The target is cobalt-precorrin 5A hydrolase from Phyllobacteriaceae.

Target sequence, possibly one domain of the protein: MIVAGIGSRKGVSREQVLGAINTALGVHDLDIARLDALATGKLKQHEDAIFQAGRQLRRAIIIVGDAELAEAGKRARTHSELSLEATGAPSLSEAAALAAAGPGSRLLGPRIVREAVTCAIAISGDKA

Starting nanobody binder, numbered sequentially along the chain: QVQLQESGGGLVMTGGSLRLSCAVSGRISDAMLVAWFRQAPGKEREFVSGMWWGSGITYSADSVKDRFTISRDKTKNTVYLQMNSLKPEDTAVYYCAASGPLYERDNYNADDFDYWGQGTQVTVSS

Computed backbone of the complex, before any changes:
Amino acid sequence: MIVAGIGSRKGVSREQVLGAINTALGVHDLDIARLDALATGKLKQHEDAIFQAGRQLRRAIIIVGDAELAEAGKRARTHSELSLEATGAPSLSEAAALAAAGPGSRLLGPRIVREAVTCAIAISGDKA
Amino acid sequence: QVQLQESGGGLVMTGGSLRLSCAVSGRISDAMLVAWFRQAPGKEREFVSGMWWGSGITYSADSVKDRFTISRDKTKNTVYLQMNSLKPEDTAVYYCAASGPLYERDNYNADDFDYWGQGTQVTVSS
Repeated sequence: MIVAGIGSRKGVSREQVLGAINTALGVHDLDIARLDALATGKLKQHEDAIFQAGRQLRRAIIIVGDAELAEAGKRARTHSELSLEATGAPSLSEAAALAAAGPGSRLLGPRIVREAVTCAIAISGDKA
Repeated sequence: QVQLQESGGGLVMTGGSLRLSCAVSGRISDAMLVAWFRQAPGKEREFVSGMWWGSGITYSADSVKDRFTISRDKTKNTVYLQMNSLKPEDTAVYYCAASGPLYERDNYNADDFDYWGQGTQVTVSS
């Protein structure tokens, strides 16, 4: 299972979200057909652009609660050595992707940032 | 094709507990939400609790979140609803359902689900 985790500022457009997703997939040489779901945190559940993007892509949107984000964020810090910033906190996009890809998931790389949208790709620990 | 079969319904006293099971046959995707709905006489089907098959992330209606727990056993392809502290207003037919694509979290209505079981009756007596 391959999941795109989404973070954004308020009021981003659907096109900005789609652009960030396409950029993140391109960084990892993934076709959109390989993407199984989108994910975001509960605080972004009312950001229309994320849901508009999911509808256009025909991909499920997994809403990750605060407890699951905190737990997944802990895993991201321990795995992100090459691109780890001194902030000590992973982005919403990374934590949401990890949580929605399930226990034993991993990030394919650090989040990308494009036009006020962040996107990270996670893969489940189970074989596809 | 996904097929769903509920079991475990019955008559129970107020304050009692009951565990529903939903046997899933066919291919279930990690990106599918499996959920329990219920329908009391003269009312619409309402969302009770749901779980993403792959991640195990769960959601529950506010009216049941402290009393009902959804869980799964992937080796048995079975979803459970543990219902505790039952009340007469929990009396309903309970349905197991599996999603099509879900694009909005706060709109878990029956129309968003493609696959349904036949339902199991739960009756809570005073």

All structures and changes in binding described here are predicted, not measured.

Trial 1. True or false: relative to the starting binder, histidine in place of Ser55 and asparagine in place of Arg105 would favor binding.

Result: False; they are predicted to disfavor it strongly. Originally, Ser55 in CDR2 rests against target Ala100, and Arg105 in CDR3 lies near the similarly charged target Lys42. Histidine may crowd the serine's site, but the variant cannot be placed reliably on the target.

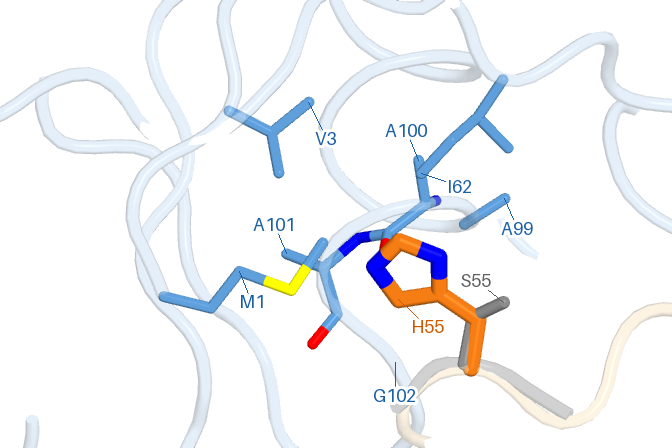
Histidine in place of Ser55, overlaid on the earlier pose near target Ala99 and Ala100, with the old side chain gray, the new one orange and target residues blue. In every panel, a dashed line is a polar contact in that particular model; a bond that most other predictions lack is treated as absent in the text.

Trial 2. Briefly: what does arginine in place of binder Tyr103 do to binding?

Result: It impairs predicted binding. The CDR3 tyrosine lies against Gly54 and Arg55 of a target helix, whereas arginine finds no lasting partner. That loss seems to outweigh binder Arg105's new salt bridge to target Asp48 and hydrogen bond to the target's Gln45 backbone.

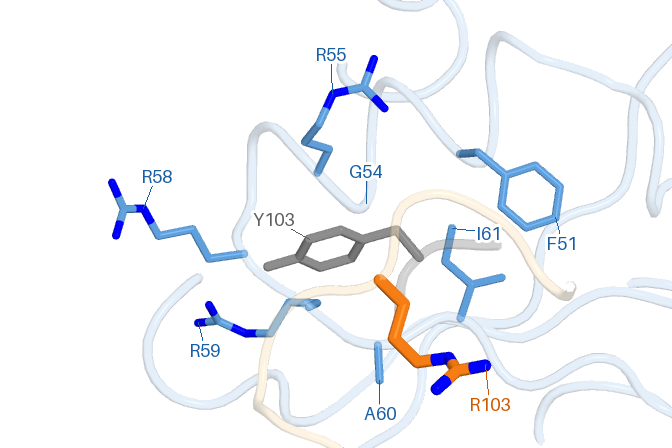
Arginine in place of Tyr103, near target Gly54 and Arg55.

Trial 3. Does a binder with tyrosine in place of Ala31, methionine in place of Trp52 and leucine in place of Asp106 retain less affinity than the starting design?

Result: Yes, far less is predicted, and its position is uncertain. Beforehand, Ala31 grazes target Met1, Asp36 and Ala60, Asp106 grazes target His46, and Trp52 covers target Ala60 and Ile62. Losing the broad tryptophan ring is one possible cause.

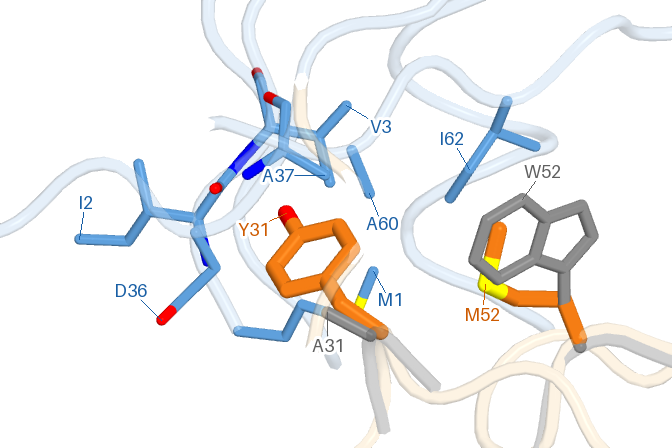
Tyrosine in place of Ala31 and methionine in place of Trp52, overlaid on the earlier pose near target Ala60 and Ile62.

Trial 4. True or false: valine in place of both Asp30 and Glu104, with tyrosine in place of Arg105, would favor the nanobody's binding.

Result: False; the mutations disfavor modelled binding. In CDR1, Val30 keeps the contact with target Met1 and adds target Asp36. Tyr105 meets target Ile63 and removes the positive charge near target Lys42. Val104 keeps target Phe51 and adds target Ile61, but loses the salt bridge to target Arg55. Extra nonpolar contact does not guarantee a gain.

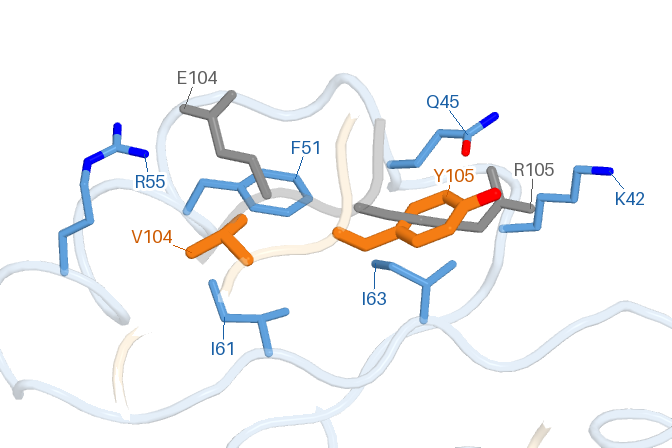
Tyrosine in place of Arg105 and valine in place of Glu104, near target Phe51, Arg55 and Ile63.

Trial 5. Briefly: how does the binder fare with glycine in place of Ser55, threonine in place of Ile57 and glycine in place of Glu104?

Result: Predicted binding falls sharply, and no dependable arrangement emerges. The original residues touch target Ala100, Val64 and Phe51 respectively, with Glu104 also pairing with target Arg55. Trimming them together may remove too much support.

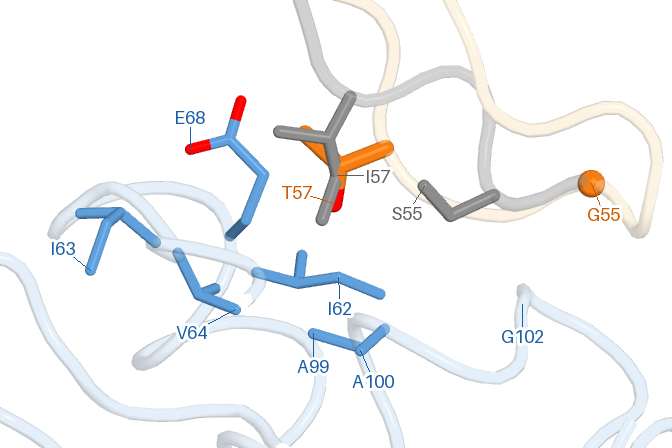
Threonine in place of Ile57 and glycine in place of Ser55, near target Val64 and Ala100.

Trial 6. Does the binder retain less affinity with lysine in place of Ser55, leucine in place of Tyr59 and arginine in place of Tyr103?

Result: Yes, much less is expected, and the model cannot settle on a fit. The replaced residues all touch the target, with Tyr59 leaning on target Ile63 and hydrogen bonding to its backbone. Leucine's side chain cannot make that bond, which may contribute.

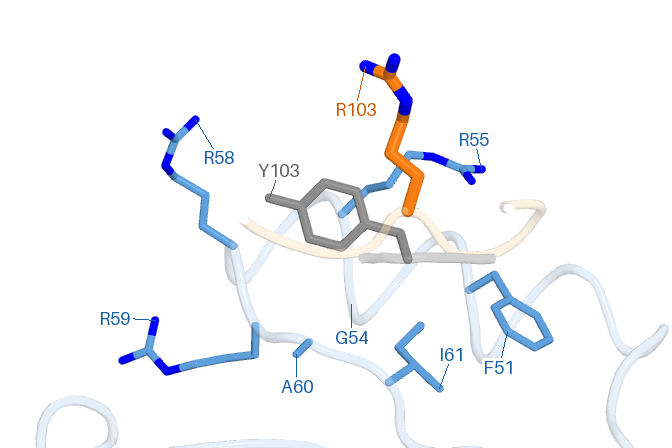
Arginine in place of Tyr103, overlaid on the earlier pose near target Gly54 and Arg55.

Trial 7. True or false: phenylalanine in place of binder Leu102 would favor binding.

Result: True; predicted binding improves, making this the best design so far. Either residue forms a backbone-to-backbone hydrogen bond with Ile61 on a target strand, so that contact does not explain the gain. The ring may instead help shape CDR3, since binder Tyr103 now reaches target Ile61 and binder Arg105 forms a salt bridge with target Asp48.

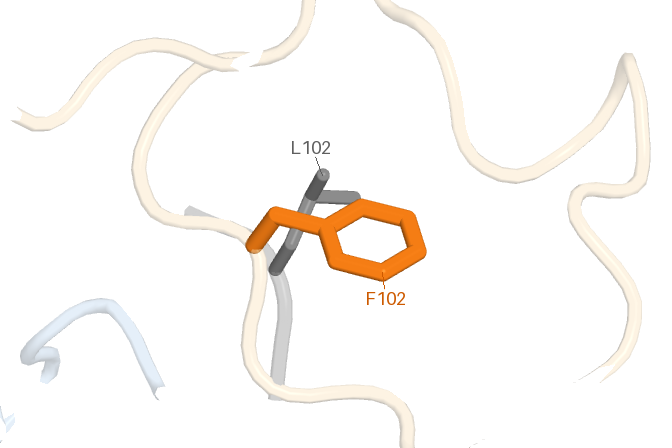
Phenylalanine in place of Leu102, with no target residue close enough to draw.

Trial 8. Briefly: what does phenylalanine in place of Ile57 do to the best design so far?

Result: It greatly impairs computed binding. Isoleucine only skims target Ile62 through Val64, Ala99 and Ala100, while phenylalanine presses against most of these and target Glu68. However, binder Ser55 changes its contacts, Asp30 leaves target Met1, and Phe102 loses its bond to target Ile61. The bulky ring may push the binder out of alignment.

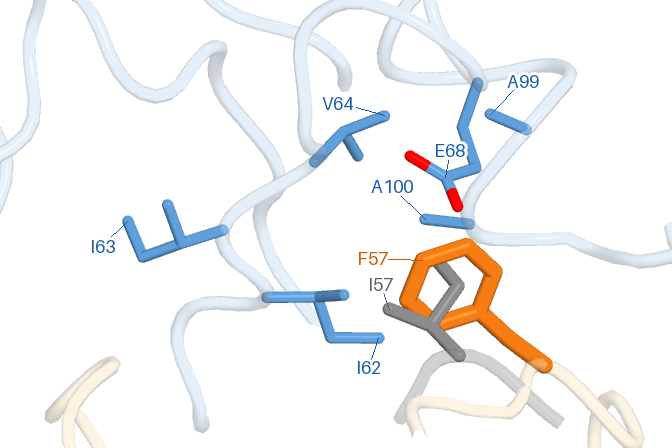
Phenylalanine in place of Ile57, near target Val64, Glu68 and Ala99.

Trial 9. Does the binder retain less affinity with tyrosine in place of Trp52 and glycine in place of both Pro101 and Glu104?

Result: Yes, far less is predicted, with no trustworthy placement. Beforehand, Trp52 spans target Ala60 through Ile62, Pro101 meets target Arg58 and Arg59, and Glu104 pairs with target Arg55. A smaller ring or a looser CDR3 could be responsible.

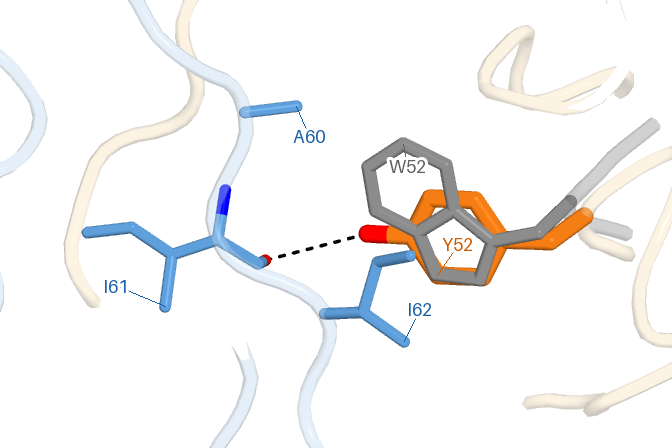
Tyrosine in place of Trp52, near target Ala60, Ile61 and Ile62.

Trial 10. True or false: serine in place of binder Ile57 and valine in place of binder Phe102 would favor binding.

Result: False; expected binding drops steeply, and the new contacts are uncertain. Serine offers little to the nonpolar patch around target Val64 that isoleucine brushes. Branched valine might also disturb the backbone pairing with target Ile61, but the effects cannot be separated.

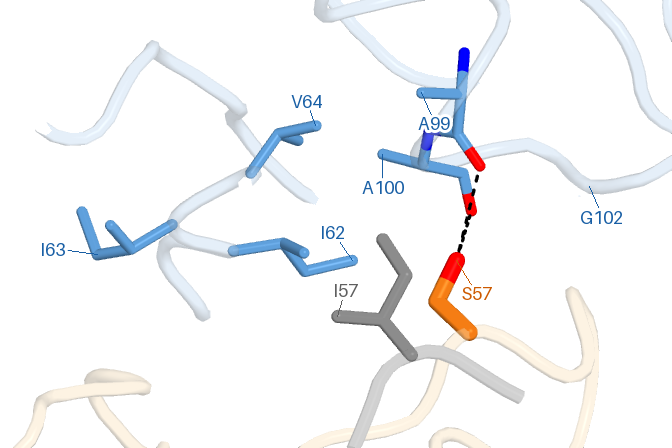
Serine in place of Ile57, near target Val64, Ala99 and Ala100.

Trial 11. Briefly: how does the binder fare with tyrosine in place of Trp52 and phenylalanine in place of Tyr103?

Result: Modelled binding is severely impaired, leaving no reliable complex. Trp52 had covered target Ala60 through Ile62, and Tyr103 target Gly54, Arg55 and Ile61. Both replacements are aromatic, so ring size or the placement of polar groups may matter.

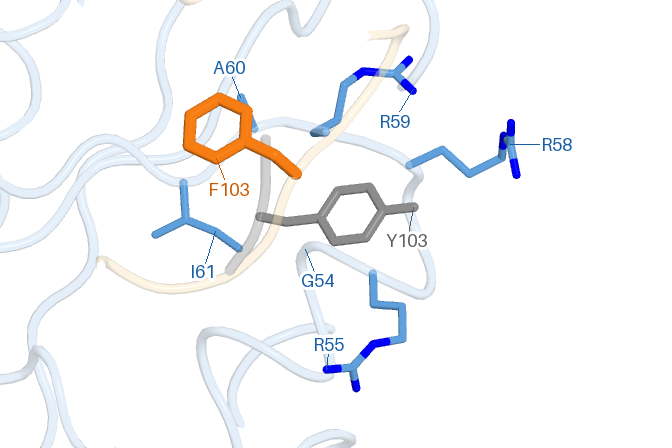
Phenylalanine in place of Tyr103, near target Gly54, Arg55 and Ile61.

Trial 12. Does a binder with glycine in place of both Glu104 and Asp106 retain less affinity than the best design so far?

Result: No, it is predicted to hold more, and both glycines are carried forward with Phe102. Glu104's salt bridge to target Arg55 disappears, while Asp106 has no stable contact to lose. Gly104 just brushes target Phe51 and Ile63, and Gly106 target Gln45 and Ile63. These faint contacts do not explain the gain; backbone freedom or reduced negative charge might.

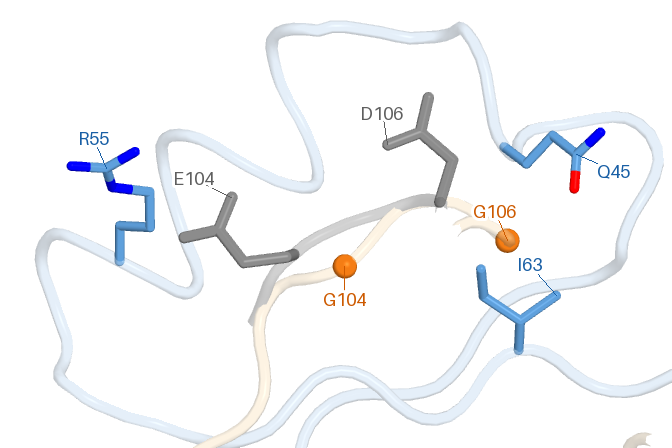
Glycine in place of Glu104 and Asp106, near target Gln45, Arg55 and Ile63.

Trial 13. True or false: serine in place of Gly100, asparagine in place of Pro101 and arginine in place of Tyr103 would favor the nanobody's binding.

Result: True; computed binding improves, and all three are kept. Ser100 grazes target Ala60, where glycine had no lasting contact. Asn101 trades proline's packing against target Arg58 for light touches on target Arg58 through Ala60. Arg103 keeps tyrosine's contacts with target Gly54, Arg55 and Ile61, exchanges target Arg58 for Arg59 and Ala60, and hydrogen bonds to the target's Arg59 backbone.

Arginine's long stem can pack while its tip donates hydrogen bonds. Since the same mutation hurts in trial 2, the remodelled loop may position it better, though no single mutation can claim the gain.

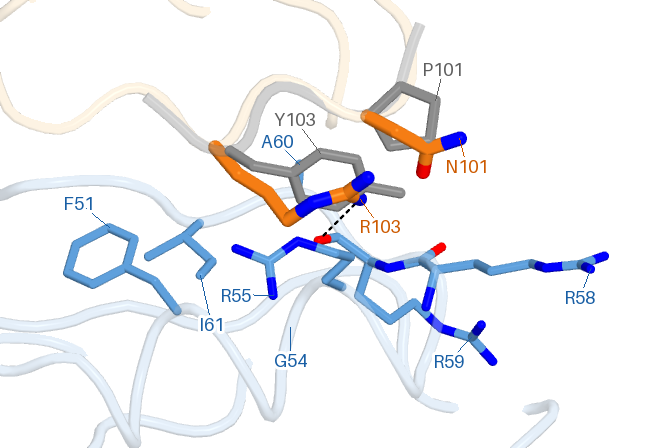
Arginine in place of Tyr103 and asparagine in place of Pro101, near target Arg55, Arg58 and Arg59.

Trial 14. Briefly: what do glycine in place of Asn101 and leucine in place of Phe102 do to the best design so far?

Result: They greatly impair predicted binding. Gly101, like asparagine, makes only glancing contact. Leu102 lies against target Arg58 and Arg59 instead of bonding to target Ile61, and binder Arg103 loses its hold on target Arg59 and Ala60. Leucine makes the backbone bond in the starting design, so the shape of the whole loop probably matters.

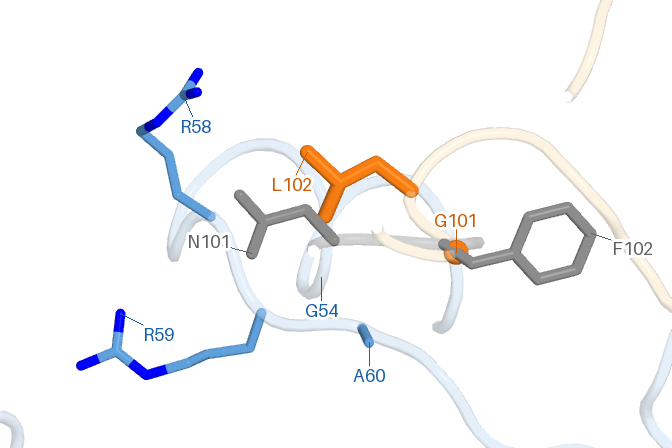
Leucine in place of Phe102 and glycine in place of Asn101, near target Arg58, Arg59 and Ala60.

Trial 15. Does the binder retain less affinity with aspartate in place of Tyr59, histidine in place of Phe102 and serine in place of Gly106?

Result: Yes, much less is predicted. Asp59 gains a salt bridge to target Lys42 but gives up tyrosine's bond to the target's Ile63 backbone. His102 preserves the pairing with target Ile61, and Ser106 turns a light touch on target Gln45 into hydrogen bonding. Binder Arg103, however, loses its bond to target Arg59. The new polar contacts apparently cannot replace the lost bonds to the target's backbone.

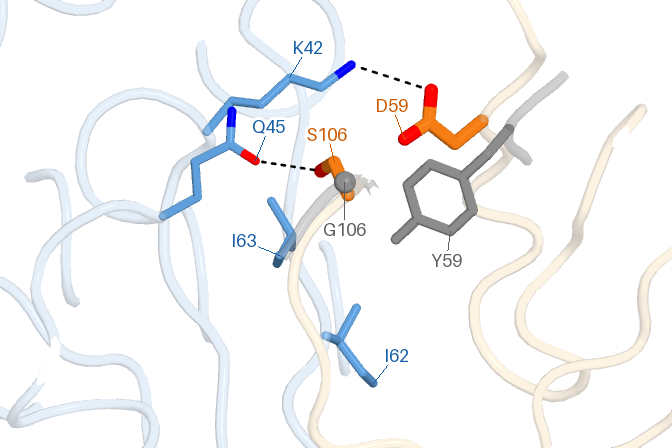
Serine in place of Gly106 and aspartate in place of Tyr59, near target Lys42, Gln45 and Ile63.

Trial 16. True or false: phenylalanine in place of Asp30, alanine in place of Gly104 and valine in place of Gly106 would favor the nanobody's binding.

Result: False; they strongly disfavor modelled binding, and no convincing fit is found. Beforehand, Asp30 rests on target Met1 and both glycines skim target Ile63. Added bulk may obstruct either site or restrict CDR3's bending.

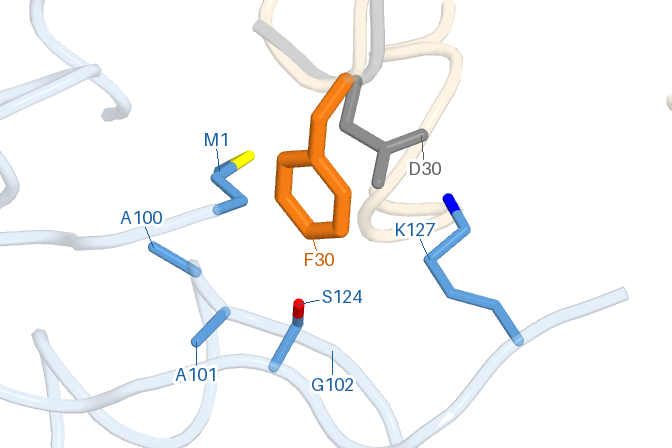
Phenylalanine in place of Asp30, overlaid on the earlier pose near target Met1.

Trial 17. Briefly: what does asparagine in place of binder Ile57 do to binding?

Result: It sharply impairs expected binding. In the best design so far, isoleucine nestles against target Val64 and Ala99. Asparagine instead hydrogen bonds to the target's Ala99 backbone, while binder Trp52, Ser55 and Arg103 lose packing against target Ile61, Ala100 and Arg59 respectively. A polar amide seems poorly suited to this nonpolar patch.

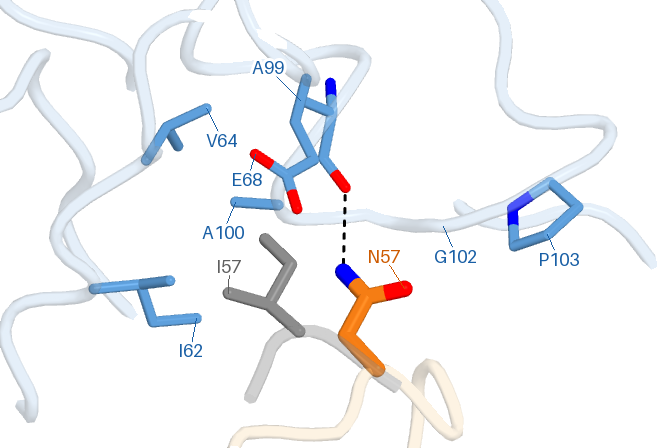
Asparagine in place of Ile57, near target Val64, Ala99 and Ala100.

The best design overall comes from trial 13. It has a confidently modelled interface and is predicted to bind far better than the start. Its new residues all lie in CDR3: Ser100, Asn101, Phe102, Arg103, Gly104 and Gly106.

Final sequence: QVQLQESGGGLVMTGGSLRLSCAVSGRISDAMLVAWFRQAPGKEREFVSGMWWGSGITYSADSVKDRFTISRDKTKNTVYLQMNSLKPEDTAVYYCAASSNFRGRGNYNADDFDYWGQGTQVTVSS

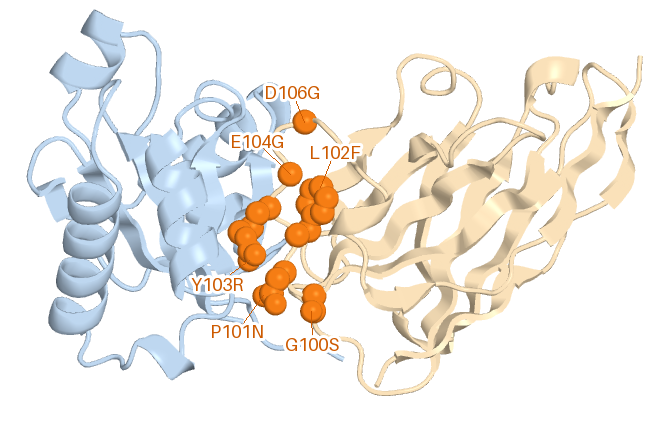
The final complex, with the target pale blue, the binder pale orange and side chains that differ from the start as orange spheres.

The predictions favor a binder that hydrogen bonds to the target's backbone: binder Tyr59 to target Ile63, Phe102 to target Ile61, and Arg103 to target Arg59. Phenylalanine is preferred to leucine at binder position 102, while arginine at 103 appears in an improved design only alongside other CDR3 mutations. Glycines at 104 and 106 are favored as a pair, and Arg105 supplies a positive partner for target Asp48.

In CDR2, the predictions favor keeping broad Trp52 over target Ala60 through Ile62 and small Ser55 beside target Ala100, though neither is tested alone. Binder position 57 appears to need a medium-sized nonpolar side chain against target Val64 and Ala99. The predictions argue against a bulky ring or a polar group there, and against gaining contacts at the cost of the existing bonds to the target's backbone.